# Shaping a minibinder against an AraC family regulator

The target, an AraC family transcriptional regulator from Chloroflexota, or possibly one domain of it: MEPRIESKHAFTVAGKLYHGNNENQEVAQLWGGAGSWMEQIQAIAEPEAAYGVMGNIDMDSGVFDYLAGLAVVEDAPTPEGLDRWSIPAQTYAVFTCTLPTLMQAFHSAYETWLPQSGYRRAGGPEFELYGPAFDPNDPGSQMEIWIPVQAG

The starting binder, 76 residues long: MKSNEELFEEALEIIDEIFEVLMDEDEEDEEEKSEKIDELVEEFEELLDEFEGEEQYIYKYYGAPVLAAVAYARRR

This is the structural model for those sequences.
Amino acid sequence: MEPRIESKHAFTVAGKLYHGNNENQEVAQLWGGAGSWMEQIQAIAEPEAAYGVMGNIDMDSGVFDYLAGLAVVEDAPTPEGLDRWSIPAQTYAVFTCTLPTLMQAFHSAYETWLPQSGYRRAGGPEFELYGPAFDPNDPGSQMEIWIPVQAG
Amino acid sequence: MKSNEELFEEALEIIDEIFEVLMDEDEEDEEEKSEKIDELVEEFEELLDEFEGEEQYIYKYYGAPVLAAVAYARRR
Repeated sequence: MEPRIESKHAFTVAGKLYHGNNENQEVAQLWGGAGSWMEQIQAIAEPEAAYGVMGNIDMDSGVFDYLAGLAVVEDAPTPEGLDRWSIPAQTYAVFTCTLPTLMQAFHSAYETWLPQSGYRRAGGPEFELYGPAFDPNDPGSQMEIWIPVQAG
Repeated sequence: MKSNEELFEEALEIIDEIFEVLMDEDEEDEEEKSEKIDELVEEFEELLDEFEGEEQYIYKYYGAPVLAAVAYARRR
């Protein structure tokens, strides 16, 4: 599995944030409610792609942050009851995968590719990108994972 | 006792089986299909608890979007 290396300007994702260990499949509930929060941000969003932003895992408890959302205009105010995550300009290793291979893609990236790549994991969140080619009803459709990296 | 590598391979097999059941359009009994997926998801979550050390939390972390995708597909 060979990624592309891509630099991305700073951007902001708005949507619904979950903080916890996903014990009750709370991340799924964020996506299950997507019709509501997407409608609330439609005026400020770039709706052609959705993001699952992940980070801040606590290795002692298994608690992490996950934001389900859309990219939004940087200066737009976030509607009440929604959350945002501002992601810095960063270089990423970008891997193409599908929903059934998503977990394997993360594993291969960290266990196989990264150790031999000459890069190391940069700070900041990683994310799934559900772009225009993605169809949630087609498990063969392509999506991406974006892992922040820096020279090692 | 299973190694973390063996546990990971089993997790991938369970994911494959879940999507096979989800995509089985010949299954007419939606309740039976839903029950089978419930069993597989439970098996997947229990297997994630068998990892030792930090890997338990890392695989739960990366498993969260997979479980979300399964939940989304079931709503059809």

The binder lays its third helix across the target's Val27, Met54, Phe64, Leu102 and Phe106, starting beside the loop from Ile57 to Gly62. Its first helix covers the target's Leu99, Pro100, Met103 and His107. All structures are computed, and every effect described comes from a model's assessment of the interface, not from measurement.

Each trial makes substitutions in the baseline, the best binder so far.

## Trial 1

Glu54→Lys comes out ahead in the prediction and enters the baseline. Both side chains lie against the target's Met59, but lysine adds a salt bridge to neighbouring Asp60. Turning a like charge into a complementary one probably explains the gain.

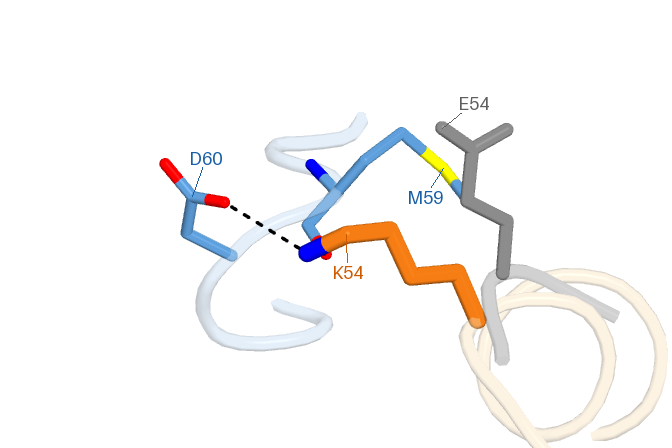
Glu54→Lys beside the target's Met59 and Asp60, with the old side chain gray, the new one orange and target residues blue. Only one of the repeated predictions is pictured each time, with dashes for its possible hydrogen bonds; the text goes by what most predictions agree on, which may be fewer bonds.

## Trial 2

With Phe19→Tyr, Met23→Arg and Val41→Ala, the modelled interface deteriorates, so the baseline stands. Tyr19 still meets the target's Leu99, Pro100 and Pro139, Arg23 stays against Pro139, and Ala41 gives up a glancing contact with the target's Gln25. More polar groups may suit this nonpolar patch poorly, but the contacts identify no culprit.

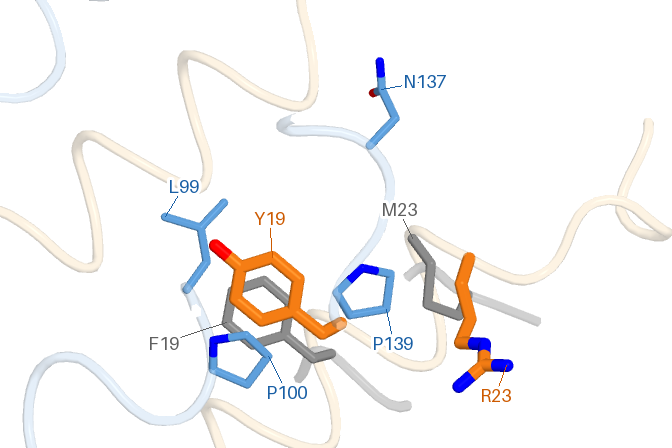
Phe19→Tyr and Met23→Arg near the target's Leu99, Pro100 and Pro139.

## Trial 3

Phe8→Ser is predicted to be strongly deleterious and is discarded. The phenyl ring in the first helix covers the target's Met103 and His107, whereas serine only grazes the histidine. The binder's Pro65 also loses the target's Met54. Position 8 seems to need enough bulk to cover this helical surface.

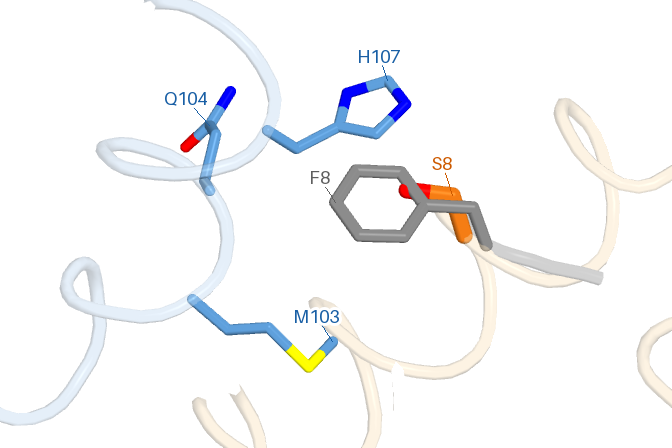
Phe8→Ser opposite the target's Met103, Gln104 and His107.

## Trial 4

The modelled interface improves with Tyr72→Val and Arg75→Gln, and both are kept. Near the end of the third helix, valine trades tyrosine's contact with the target's Pro136 for one with Trp31, whose indole is a good partner for a compact hydrophobe. Position 75 skims the target's Gly32 either way. Valine is the likelier contributor, though it is not tested alone.

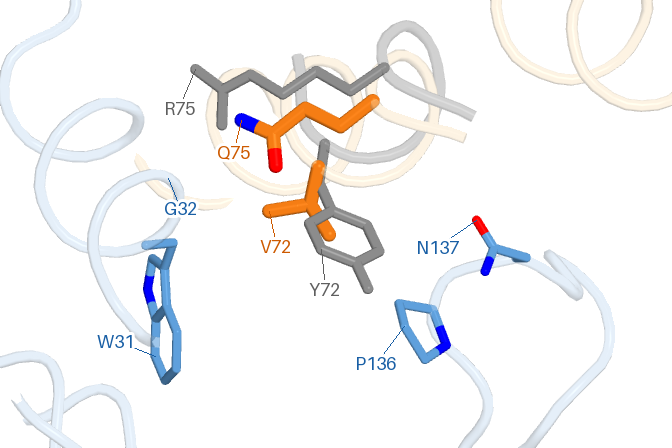
Tyr72→Val and Arg75→Gln with the target's Trp31, Gly32 and Pro136.

## Trial 5

Gln75→Val with Arg76→Thr is predicted to be neutral, and neither is adopted. Val75 loses a faint contact with the target's Gly32, while Thr76 hydrogen-bonds to the target's Asn137, which arginine only brushed. A bond at an exposed terminus may gain little over bonding to water.

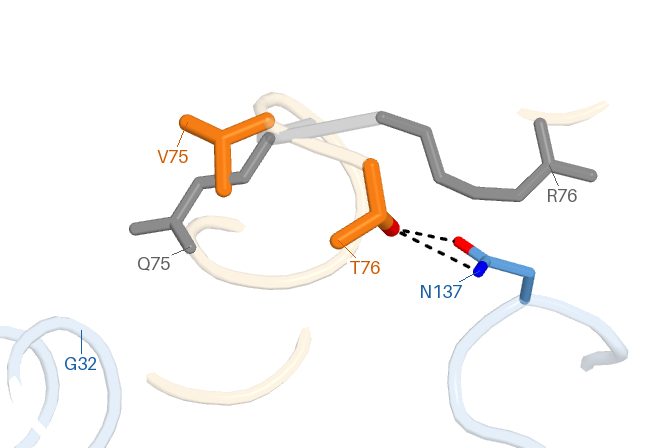
Gln75→Val and Arg76→Thr by the target's Gly32 and Asn137.

## Trial 6

Together, Phe8→Tyr, Glu27→Ile and Tyr62→Trp come out ahead in the prediction and become part of the baseline. Trp62 keeps the target's Phe106 and Tyr110 and adds Met103 and His107, giving up Met54 and a hydrogen bond to Glu126. Tyr8 holds the target's Met103 and His107 but not Gln104, and loop position 27 has no persistent target contact before or after.

The binder's Phe19 and Tyr59 lose the target's Pro139 and Met103, respectively. The broader indole plausibly covers the target helix better, but the credit belongs to the set.

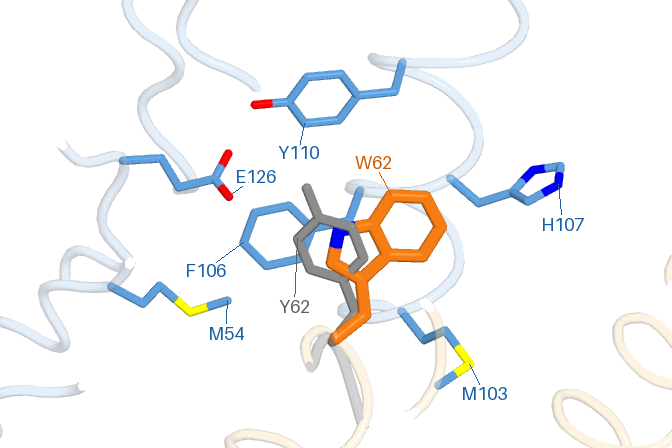
Tyr62→Trp among the target's Met103, Phe106, His107 and Tyr110.

## Trial 7

Tyr8→Met, Ala11→Val and Pro65→Leu are jointly predicted to be deleterious and are dropped. Met8 retains tyrosine's partners, and Val11 rests more fully on the target's Met103. Leu65 exchanges the target's Met54 for Tyr66 and Phe106.

Meanwhile, the binder's Tyr61 loses its hydrogen bond to the target's Met54 backbone, and Tyr59 its bond to the target's His107. The larger leucine may displace the third helix, although losing the ring at position 8 could also matter.

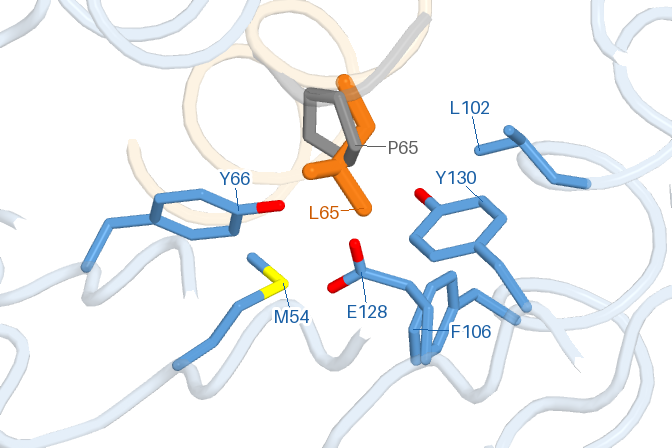
Pro65→Leu among the target's Met54, Tyr66, Leu102, Phe106 and Glu128.

## Trial 8

Arg76→Asn leaves the modelled interface about as good as before and is not retained. Asparagine keeps arginine's contact with the target's Asn137 and adds a hydrogen bond. As with threonine, that bond brings no evident advantage.

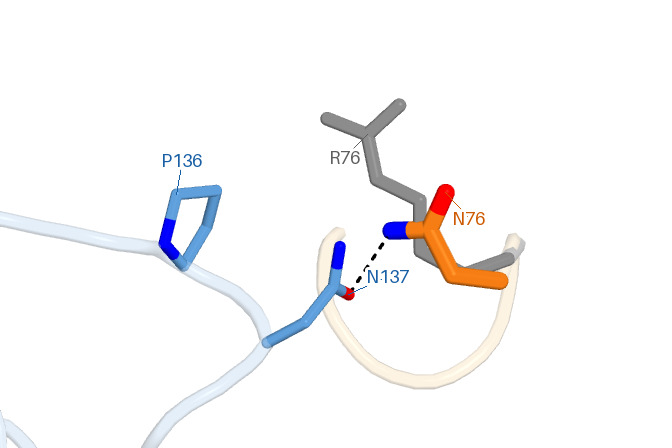
Arg76→Asn next to the target's Pro136 and Asn137.

## Trial 9

The combination of Tyr57→Phe, Ala68→His and Arg76→Lys comes out far behind in the prediction, leaving the baseline in place. Phe57 keeps tyrosine's contacts with the target loop from Met59 to Gly62, and Lys76 loses the target's Asn137.

Ala68 sits against the target's Val27, Ala28 and Trp31. Histidine keeps only the tryptophan and reaches a hydrogen bond with the target's Tyr130. A polar ring in a space that suits a methyl group is the leading suspect, though this trial cannot isolate it.

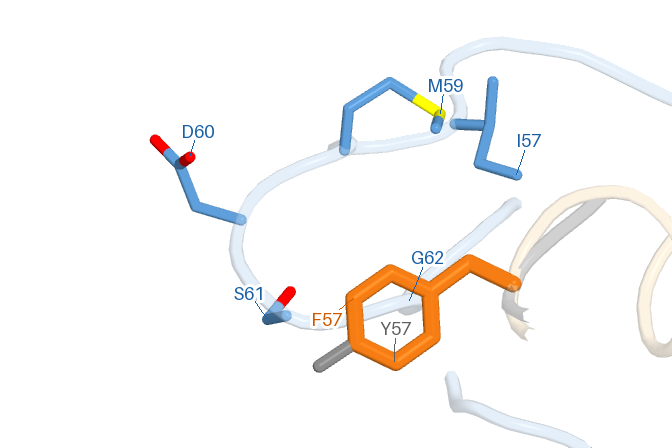
Tyr57→Phe along the target's Met59, Asp60, Ser61 and Gly62.

## Trial 10

Tyr57→Asn, Tyr61→Arg and Ala73→Met prove neutral overall in the prediction and are not carried forward. Asn57 replaces broad ring contact with hydrogen bonds to the backbone of the target's Met59 and Asp60. Arg61 stays against the target's Met54, Ile57 and Phe64 but lacks tyrosine's bonds to Glu126 and the Met54 and Gly55 backbone. Met73 reaches the target's Pro139. Gains and losses may be cancelling.

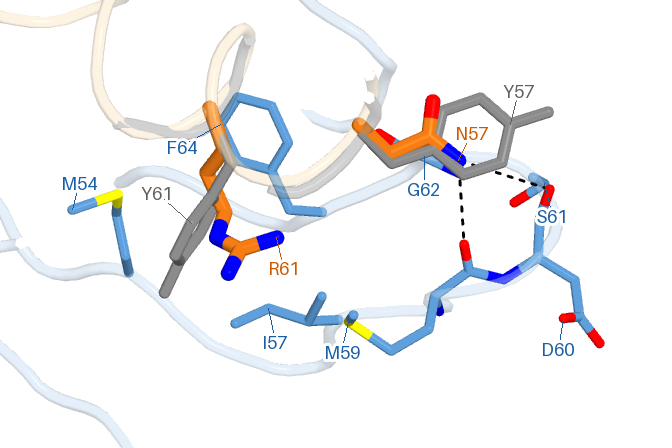
Tyr61→Arg and Tyr57→Asn with the target's Met54, Ile57, Met59, Asp60 and Phe64.

## Trial 11

The modelled interface deteriorates sharply with Tyr8→Glu, Ile15→Phe and Val72→Ile, and the set is rejected. Glu8 hydrogen-bonds to the target's His107 but no longer covers Met103. Phe15 keeps the target's Pro100 and Met103, while Ile72 adds the target's Pro136 to Trp31. Position 8 echoes the serine result, although crowding by Phe15 is also possible.

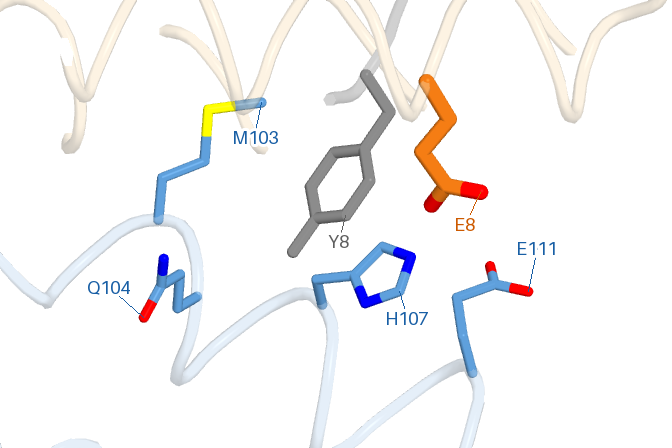
Tyr8→Glu facing the target's Met103, His107 and Glu111.

## Trial 12

Val41→Thr with Tyr61→Arg comes out behind in the prediction, so neither is kept. Position 41 remains marginal against the target's Gln25. Arg61 forms a salt bridge with the target's Glu126 but again lacks the backbone hydrogen bonds, and the binder's Ala64 loses the target's Phe64.

The bridge may not repay those losses. Still, arginine was tolerated in trial 10, so its cost may depend on context, or threonine may be responsible.

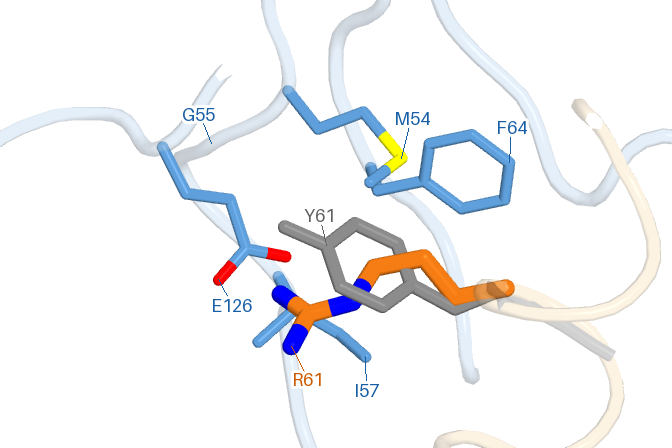
Tyr61→Arg against the target's Met54, Gly55, Ile57, Phe64 and Glu126.

## Trial 13

Gly63→Ala is predicted to be neutral, and glycine stays. A fleeting contact with the target's Met103 disappears, and the binder's Tyr59 takes over from Tyr8 against that methionine. Alanine generally favors helices, but no interface benefit shows here.

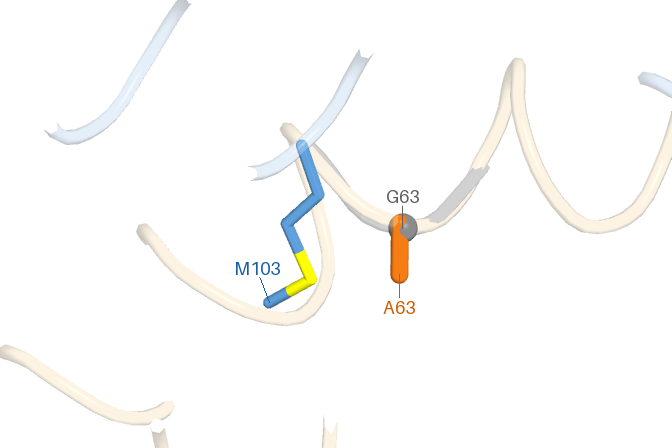
Gly63→Ala near the target's Met103.

## Trial 14

On its own, Tyr57→Asn comes out level in the prediction and is not adopted. Asparagine gives up much of the ring's coverage of the target loop, keeping Gly62 and hydrogen-bonding to the Met59 backbone. The loop apparently accepts either kind of partner.

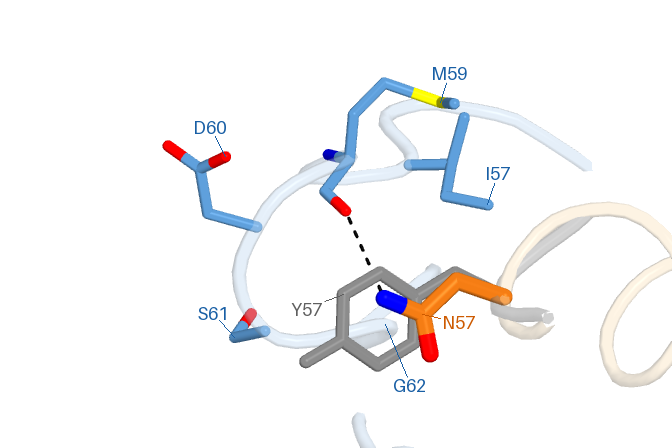
Tyr57→Asn beside the target's Met59, Asp60, Ser61 and Gly62.

## Trial 15

Tyr8→Glu, Tyr59→Ile and Tyr61→Met are predicted to be deleterious as a group, and the baseline holds. Glu8 again bonds to the target's His107 while leaving Met103. Ile59 touches both but cannot make tyrosine's hydrogen bond. Met61 keeps nonpolar contacts with the target's Met54, Ile57 and Phe64 while forfeiting the hydroxyl's bonds.

New hydrogen bonds from the binder's Glu55 and Trp62, to the target's His107 and Glu126 respectively, evidently fail to compensate. The cost cannot be divided among the three tyrosines.

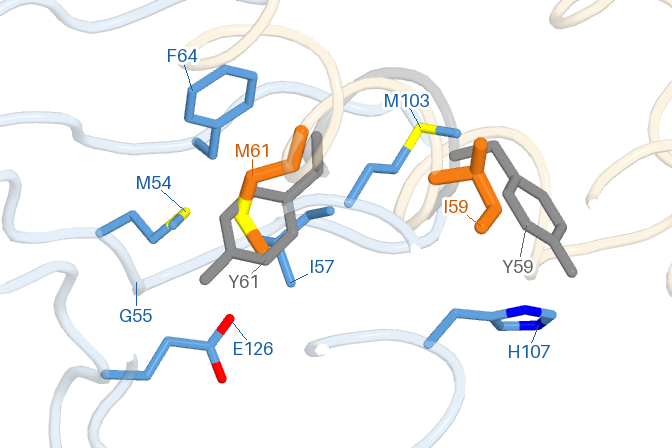
Tyr61→Met and Tyr59→Ile with the target's Met54, Phe64, Met103, His107 and Glu126.

## Trial 16

Ala73→Met alone is neutral in the prediction and is left out. Alanine grazes the target's Pro136 and Asn137, whereas methionine extends to Pro139, which the binder's Phe19 also regains. Extra contact at this rim seems to add little.

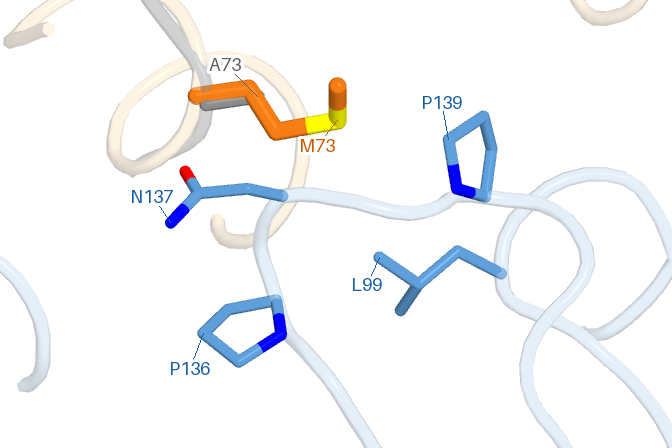
Ala73→Met near the target's Pro136, Asn137 and Pro139.

## What the target wants

The best design is the one from trial 6: MKSNEELYEEALEIIDEIFEVLMDEDIEDEEEKSEKIDELVEEFEELLDEFEGKEQYIYKYWGAPVLAAVAVARQR

It carries Phe8→Tyr, Glu27→Ile, Glu54→Lys, Tyr62→Trp, Tyr72→Val and Arg75→Gln. Its interface is confidently modelled, and it comes out far ahead of the start in the prediction.

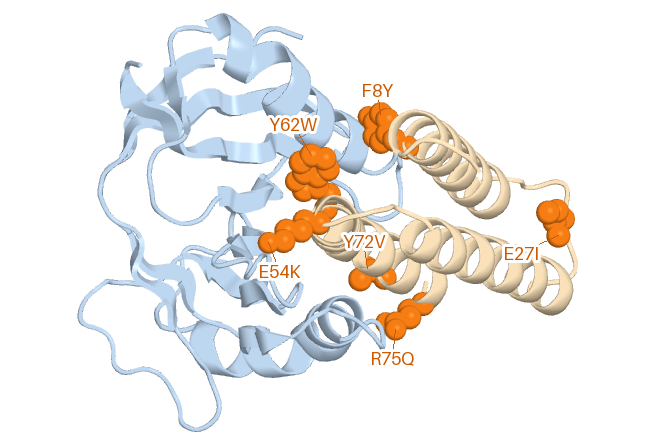
The final complex, with the target pale blue, the binder pale orange and side chains that differ from the start as orange spheres.

The predictions favor an aromatic residue at binder position 8 over the target's Met103 and His107, and lysine at 54 beside the target's Asp60. These positions have support from single substitutions. From combined substitutions, they favor tryptophan at 62 against the target's Phe106 and Tyr110, and valine at 72 against its Trp31.

More tentatively, they favor keeping the binder's Tyr59 and Tyr61 for their combined packing and hydrogen bonding, compact residues at 65 and 68, and nonpolar ones at 19 and 23. Positions 57, 63, 73 and 76 tolerate some change without a predicted gain. The main things to avoid are a small or acidic residue at 8 and, probably, added bulk at 65 or 68, even when it offers a new hydrogen bond.